# Reading the interface between a minibinder and a xylan-binding domain protein

The starting design is a 63-residue minibinder with three helices. It lays its first helix against the target, a carbohydrate binding module xylan-binding domain-containing protein from Hyphomicrobiales, with support from its third. All structures here are computed, and every verdict on binding comes from those models rather than from measurement.

Target sequence: MKTFLSIAATAAFAAIQLSGATADTAGTRVTVQIAGEAYEGQPEFEVRFGGQVIGRGELTAGIDTVSEGRLFFSPDPDKYLETFEFMVSDKDFQRNAALTVHLMNDRFKEEAWGRDRNIFIRSITVNGKKVFSRNLQLETDAKPEKVDYQAGLLPVYRQNQRAVAQPPAGGWPSPDGRTSRLTVQPHIPAAGG

Starting binder sequence: MLKGVKLTEDEKNRPRDIGYQVEMRSGGKMLREPIEEVLEEYRDELPPESLEKIRKALLQFVQ

The predicted pose of the binder on its target:
């Protein structure tokens, strides 16, 4: 008996009705490790895959810049890291496209420093291929600024900036990433056929 | 030029952007010499009063 058609069949596009495993087998898994600084609310971010919006997130534990101070001055910055997962349909998967993460709801105390909403990207992972902060690029619409970060986090301070994960040579890996799928195609019609 | 400068959206971001550049040069610390170094790089891009506001904001964190 179909279990949760209630929603699934339609809200999440019912073609993918199997239990919890559906999310894992239906498409590409994108994971973002991210920390935030809060000011009059938490930062929100948007993830795009080749320009296509694939999801949004709101941090819930970003460090409050007024009452707690700056992330980099915290004795334990890792306590503010959060992990977000987005599932991307096969039709939205783009083997050779970049992923971007950008701040949506920038807010800051004018004429000050350190009192604002910011996001800090530790990593972006696509189907198991992880791109750490030191290998992310910071893209901006404004004139280039000097950026020389050595931390394990890439700050994204302004709404016109975005963190960019470029695909590896040969493109992003296949959605499930398991070896059995590759061996099935060319050599044997085994279980995968 | 003199008169009070009306802040644009881009100018409103300068105090925090400059502070972050100082942070990067200081290994995550707010120090006087790096503050002055970064502000000097902006001398021809920002009015003196804007630079002074930025200086005051950053000096609050110097220890």
């Amino acid at each position: 008996m179909k279990t949760f058609l209630s929603i699934a069949a339609t809200a999440a596009f019912a073609a993918i009705q199997l239990s919890g495993a559906t999310a894992d087998t239906a498409g590409t898994r994108v994971t973002v490790q991210i920390a935030g600084e809060a000011y009059e609310g938490q930062p929100e971010f948007e993830v795009r895959f080749g320009g296509q919006v694939i999801g949004r997130g709101e941090l819930t534990a970003g460090i409050d810049t007024v009452s707690e101070g700056r992330l980099f001055f915290s004795p334990d910055p890792d306590k503010y890291l959060e992990t977000f997962e987005f599932m991307v349909s096969d039709k939205d998967f783009q083997r050779n496209a970049a992923l971007t993460v950008h701040l949506m709801n920038d807010r800051f105390k004018e004429e000050a420093w350190g009192r604002d909403r910011n996001i800090f990207i530790r990593s972006i992972t696509v189907n198991g291929k992880k791109v750490f902060s030191r290998n992310l690029q910071l893209e901006t619409d404004a004139k280039p600024e000097k950026v020389d970060y050595q931390a394990g986090l890439l700050p994204v301070y302004r709404q016109n900036q975005r963190a960019v994960a470029q695909p590896p040579a040969g493109g992003w890996p296949s959605p499930d990433g398991r070896t059995s799928r590759l061996t099935v195609q060319p050599h044997i019609p085994a279980a995968g056929g | 030029m003199l008169k009070g400068v009306k802040l644009t959206e881009d100018e409103k971001n300068r105090p925090r952007d400059i502070g972050y550049q100082v942070e990067m040069r200081s290994g995550g610390k707010m120090l006087r010499e790096p503050i002055e170094e970064v502000l000097e790089e902006y001398r021809d891009e920002l009015p003196p009063e804007s630079l002074e506001k930025i200086r005051k904001a950053l000096l609050q964190f110097v220890q």

The binder meets mostly target loops. Its Tyr20, Met30, Leu58 and Phe61 gather around target Trp113, while its Arg16, Asp17 and Glu23 pair with opposite charges on the target. Each variant below mutates the binder and is compared with the current lead, the best design so far.

## Helix 1 and the surface around target Trp113

What happens to the starting design with p.Leu2Pro + p.Pro15Tyr + p.Glu41Met?

Result: The trio is predicted to be helpful and becomes the current lead. The pose shifts. In helix 1, Pro15 lay against target Glu111 and Ala112, whereas Tyr15 rests on Trp113. Met41 in helix 2 gains a contact with target Lys143, and Pro2 grazes Glu110 and Glu111; neither predecessor made steady contact. Binder Asn13, Arg16 and Tyr20 gain contacts with target Arg158, though the latter two lose hydrogen bonds elsewhere. Aromatic packing may contribute, but no single mutation can take the credit.

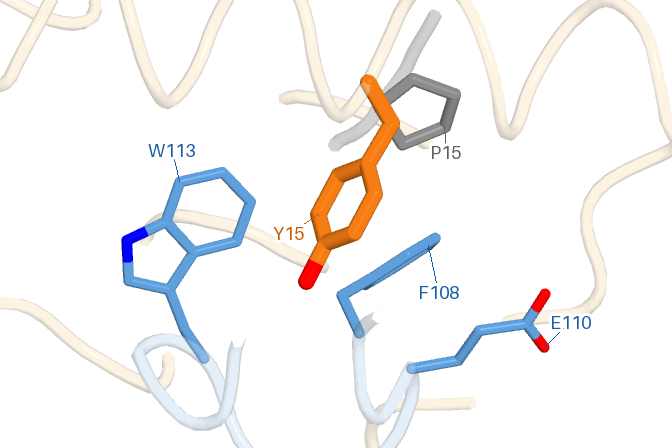
p.Pro15Tyr near target Phe108, Glu110 and Trp113, with the old binder laid onto the new pose, the old side chain gray, the new one orange and target residues blue. Here and below, any dashes link polar atoms that lie close in one sampled model; the text follows the consensus of the predictions, so the two can differ.

How does p.Arg16Leu + p.Tyr20Asn + p.Met41Tyr compare?

Result: It scores far below the current lead, and no reliable pose emerges. Binder Arg16 formed salt bridges with target Asp106 and Asp116, which leucine cannot make. Binder Tyr20 lay against target Trp113, Tyr157 and Arg158 and hydrogen-bonded to Asp116, a span asparagine is probably too small to cover. Met41's contact with target Lys143 is also at stake.

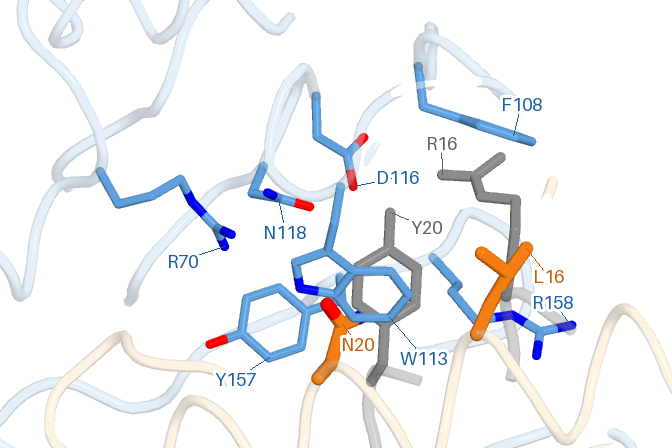
p.Tyr20Asn and p.Arg16Leu beside target Phe108, Trp113, Asp116, Tyr157 and Arg158.

What about p.Glu23Val + p.Leu58Glu + p.Phe61Tyr?

Result: This set is expected to hurt badly, leaving the binder's placement uncertain. Glu23 in helix 1 paired with target Arg70 and hydrogen-bonded to Trp113 and Tyr157, all beyond valine's chemistry. In helix 3, Leu58 and Phe61 both touched target Trp113, so a charge at 58 could be costly too.

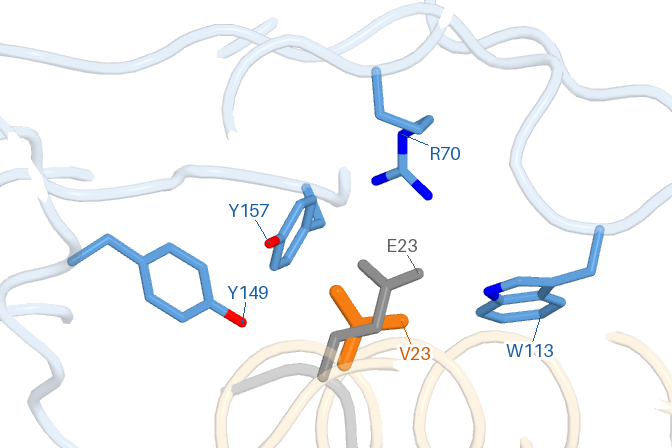
p.Glu23Val, laid onto the earlier design's pose, near target Arg70, Trp113 and Tyr157.

## Binder positions 16 and 23

What does reversing one charge with p.Arg16Glu do?

Result: The mutation is predicted to be harmful. The binder adopts a different pose, in which Glu16 only brushes target Arg134. Arginine had bridged to target Asp106 and Asp116 and leaned on Phe108 and Arg158. Glutamate would probably be repelled by those aspartates, and removing the like-charge pairing with Arg158 does not appear to compensate.

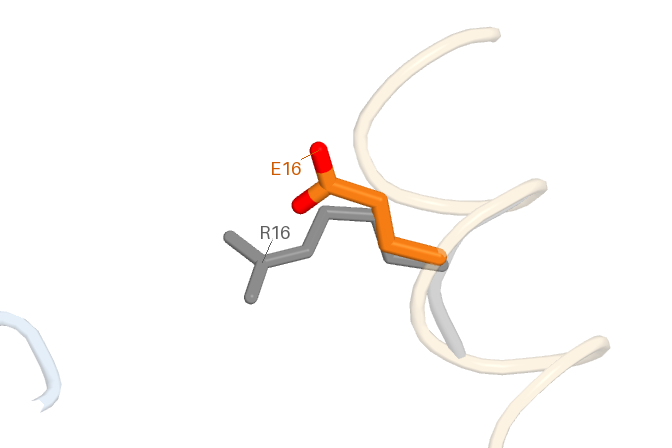
p.Arg16Glu, with the old binder laid onto the new pose and no target residue near enough to draw.

Where does p.Arg16Leu + p.Glu23Asp + p.Glu45Lys land?

Result: It scores far below the current lead, with no dependable model of the complex. Leucine again removes the charge at binder position 16. Asp23 stays acidic but may fall short of target Arg70. In helix 2, Glu45 formed a salt bridge with target Lys143, where lysine would bring like charges together.

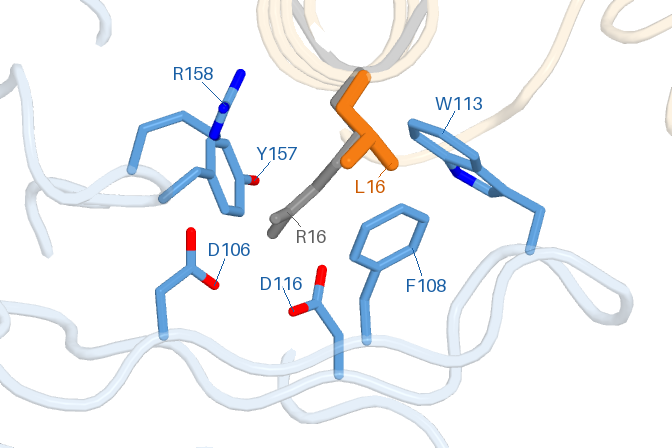
p.Arg16Leu, laid onto the earlier design's pose, among target Asp106, Phe108, Asp116 and Arg158.

How does the binder respond to p.Tyr15Val + p.Glu23Met + p.Glu45Thr?

Result: The combination is predicted to be very harmful, and no convincing pose is found. Valine lacks the ring that Tyr15 set against target Trp113. Methionine has roughly the reach of Glu23 but no charge for target Arg70, and threonine cannot replace Glu45's salt bridge to Lys143. Any of these could be responsible.

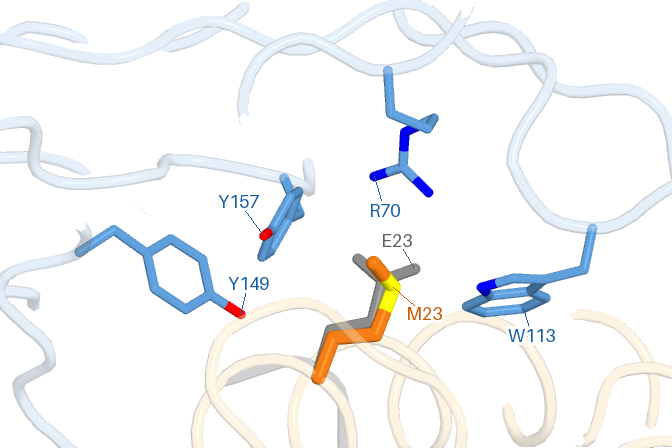
p.Glu23Met, laid onto the earlier design's pose, near target Arg70, Trp113 and Tyr157.

## Along the length of helix 1

What follows from p.Gly19Trp + p.Gln21Tyr + p.Arg25Asn?

Result: These mutations are expected to hurt severely, and the binder has no clear placement. Gly19 sat just within reach of target Trp113, so tryptophan may not fit there. Gln21 hydrogen-bonded to the backbone of target Lys143, and Arg25 paired with Glu145. Crowding and lost polar contacts are both plausible causes.

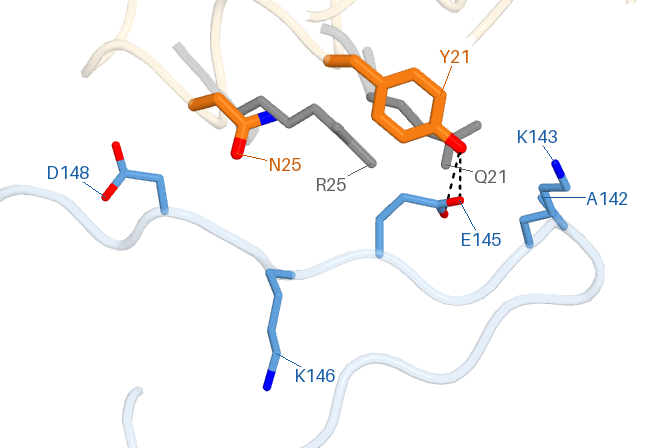
p.Gln21Tyr and p.Arg25Asn beside target Ala142, Lys143, Glu145 and Lys146.

And p.Tyr20Glu + p.Phe61Asn + p.Gln63Tyr?

Result: The variant scores far below the current lead and yields no trustworthy pose. It removes two rings that touched target Trp113, Tyr20 and Phe61, and would put an acid where Tyr20 hydrogen-bonded to target Asp116. Binder Gln63 only skimmed target Phe73, so the aromatic losses seem the likelier explanation.

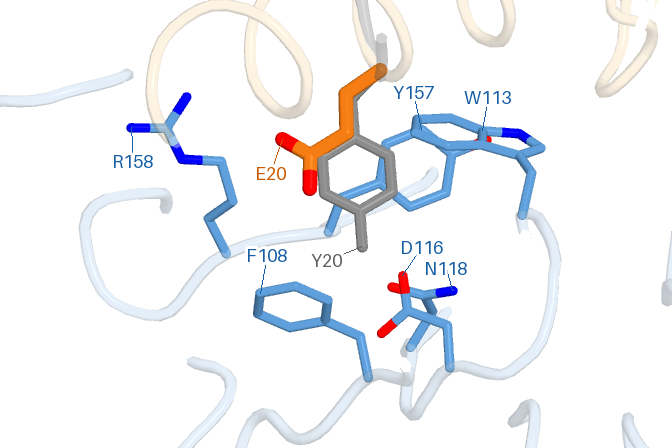
p.Tyr20Glu among target Trp113, Asp116, Tyr157 and Arg158.

What is the effect of p.Gln21Glu + p.Glu23Asp + p.Glu45Ala?

Result: A strongly harmful effect is predicted, with the pose left unresolved. Glu21 cannot donate the hydrogen bond that glutamine offered the backbone of target Lys143, and Ala45 gives up the salt bridge to that same residue. Asp23 again shortens the reach toward target Arg70, though its share cannot be separated.

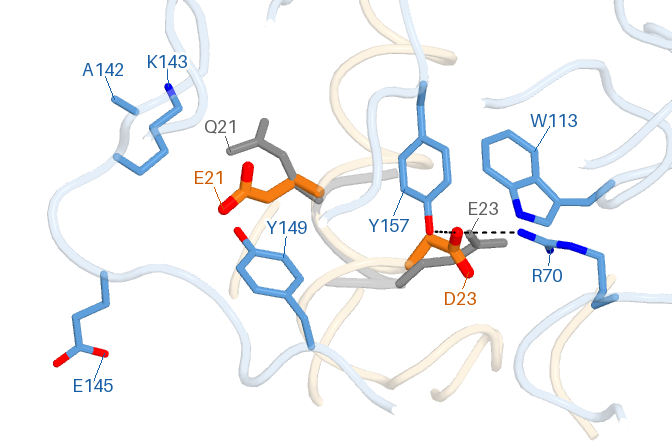
p.Glu23Asp and p.Gln21Glu near target Arg70, Trp113, Lys143 and Tyr157.

How does p.Arg16Ile fare alone?

Result: It is expected to hurt greatly, and the model no longer places the binder reliably. Isoleucine offers hydrocarbon for target Phe108 but nothing for Asp106 or Asp116. Since this is the only mutation, it suggests that the site needs arginine's charge, its reach, or both.

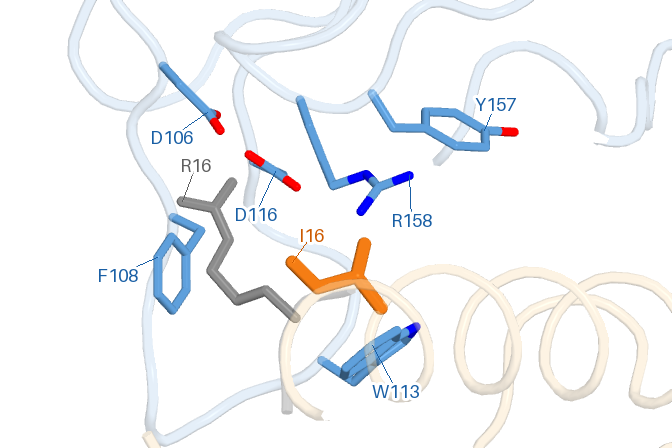
p.Arg16Ile among target Asp106, Phe108, Asp116 and Arg158.

## The binder's ends and flanks

What changes with p.Phe61Trp in helix 3?

Result: This mutation is expected to help, and the variant becomes the current lead. Phenylalanine touched target Ala112 and Trp113; tryptophan keeps both and extends to Glu111. Elsewhere, the backbone of binder Gly27 gains a hydrogen bond to target Asp148, while Leu58 loses contact with Trp113. The broader ring probably covers this loop more fully.

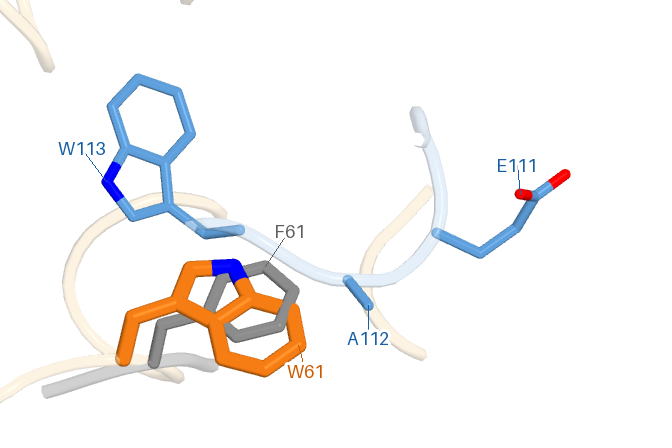
p.Phe61Trp against target Glu111, Ala112 and Trp113.

How does p.Met1Asn + p.Gln21Ala + p.Lys29Arg measure up?

Result: It scores above the current lead and takes its place. Met1 merely grazed target Glu110 and Glu111, whereas Asn1 makes a backbone hydrogen bond with Glu110. Ala21 trades glutamine's hydrogen bonds with target Lys143 and Glu145 for packing on Pro144. Loop residue Arg29 rests on target Phe73, as lysine did. The credit cannot be divided, but Gln21's hydrogen bonds appear dispensable here.

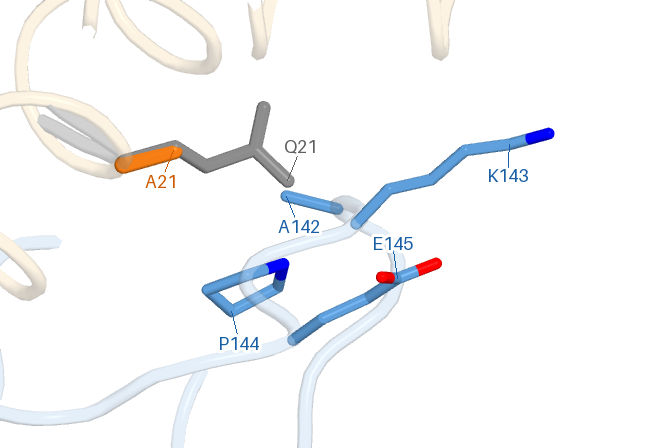
p.Gln21Ala beside target Lys143, Pro144 and Glu145.

What comes of p.Glu45Val + p.Trp61Tyr + p.Gln63Lys?

Result: The set is predicted to be harmless but no improvement, so it is not kept. Val45 loses the salt bridge to target Lys143 and hardly touches it, while Lys63 leaves target Phe73. Tyr61 packs less widely than tryptophan, but stays on target Trp113 and hydrogen-bonds to the backbone of Glu111 and Trp113, which may offset the losses.

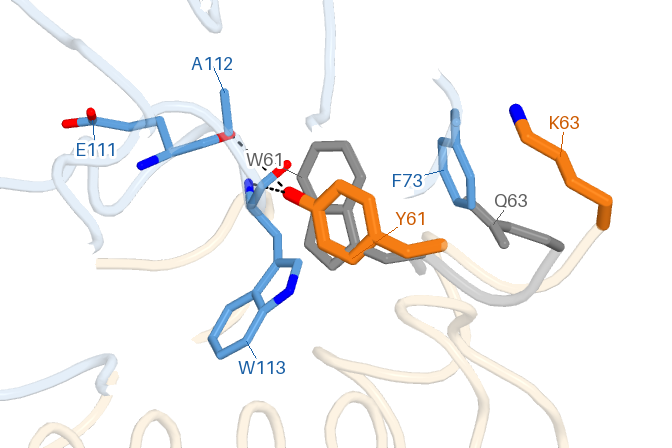
p.Trp61Tyr and p.Gln63Lys near target Phe73, Glu111, Ala112 and Trp113.

What if the combination is p.Lys6Glu + p.Trp61Tyr + p.Gln63Lys?

Result: It scores about level with the current lead, which stays. Binder loop position 6 has no lasting target contact with either charge. Tyr61 makes the same hydrogen bonds, and Lys63 again lets go of target Phe73. In hindsight, Tyr61 seems an unlikely culprit in the earlier variant with Val23 and Glu58, although the background has changed.

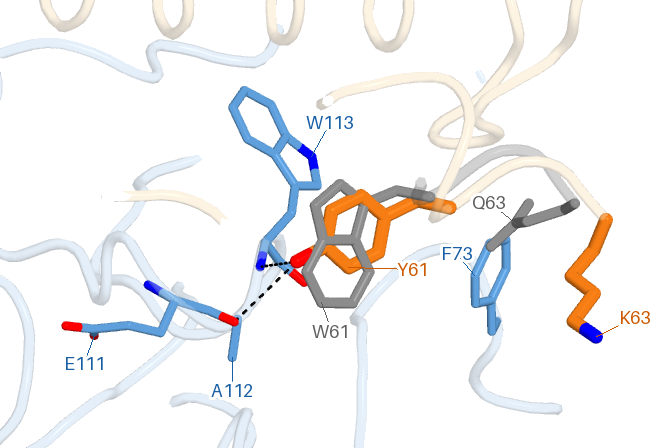
p.Trp61Tyr and p.Gln63Lys, here in the Glu6 variant, near target Phe73, Glu111, Ala112 and Trp113.

## The patch at target Asp106 and Phe108

What does p.Arg16Ile do in the current lead?

Result: It is predicted to be very harmful here as well. This time a pose survives, with Ile16 still against target Phe108 and Arg158 but without arginine's salt bridge to Asp106. Hydrogen bonds from binder Asn13 to target Arg158 and from Gly27 to Asp148 also vanish. Packing alone seems insufficient at this position.

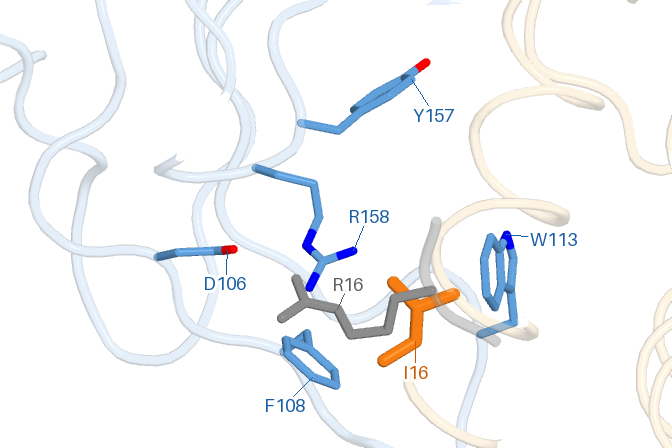
p.Arg16Ile among target Asp106, Phe108, Tyr157 and Arg158.

## The whole interface

The best design carries p.Met1Asn + p.Leu2Pro + p.Pro15Tyr + p.Gln21Ala + p.Lys29Arg + p.Glu41Met + p.Phe61Trp. It scores far above the start, and its interface is modelled with confidence.

Final binder sequence: NPKGVKLTEDEKNRYRDIGYAVEMRSGGRMLREPIEEVLEMYRDELPPESLEKIRKALLQWVQ

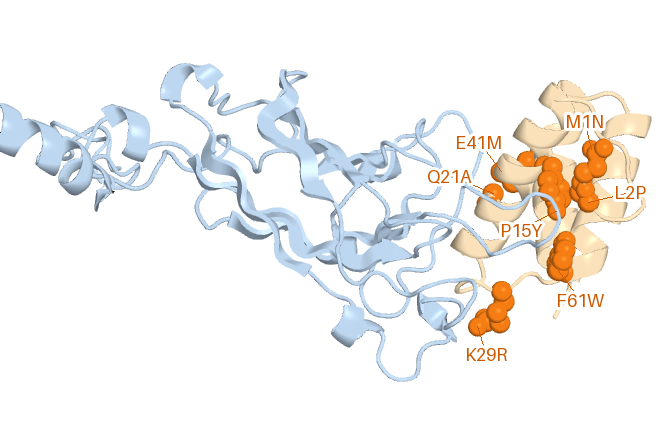
The final complex, with the target pale blue, the binder pale orange and side chains that differ from the start as orange spheres.

The predictions most clearly favor arginine at binder position 16, paired with target Asp106 and lying on Phe108. They also favor aromatic rings around target Trp113: tyrosine at 15 and 20, and tryptophan at 61, where tyrosine is tolerated too. Glu23, facing target Arg70, and Tyr20 look important, though both were only replaced alongside other mutations. Alanine at 21 suits target Pro144 in the models, while binder positions 6, 45 and 63 appear more forgiving.

The predictions argue against acidic or hydrophobic residues at binder position 16. More tentatively, they warn against shortening or neutralizing Glu23, adding bulk at 19, and replacing the nonpolar side chains around target Trp113 with small polar or acidic ones.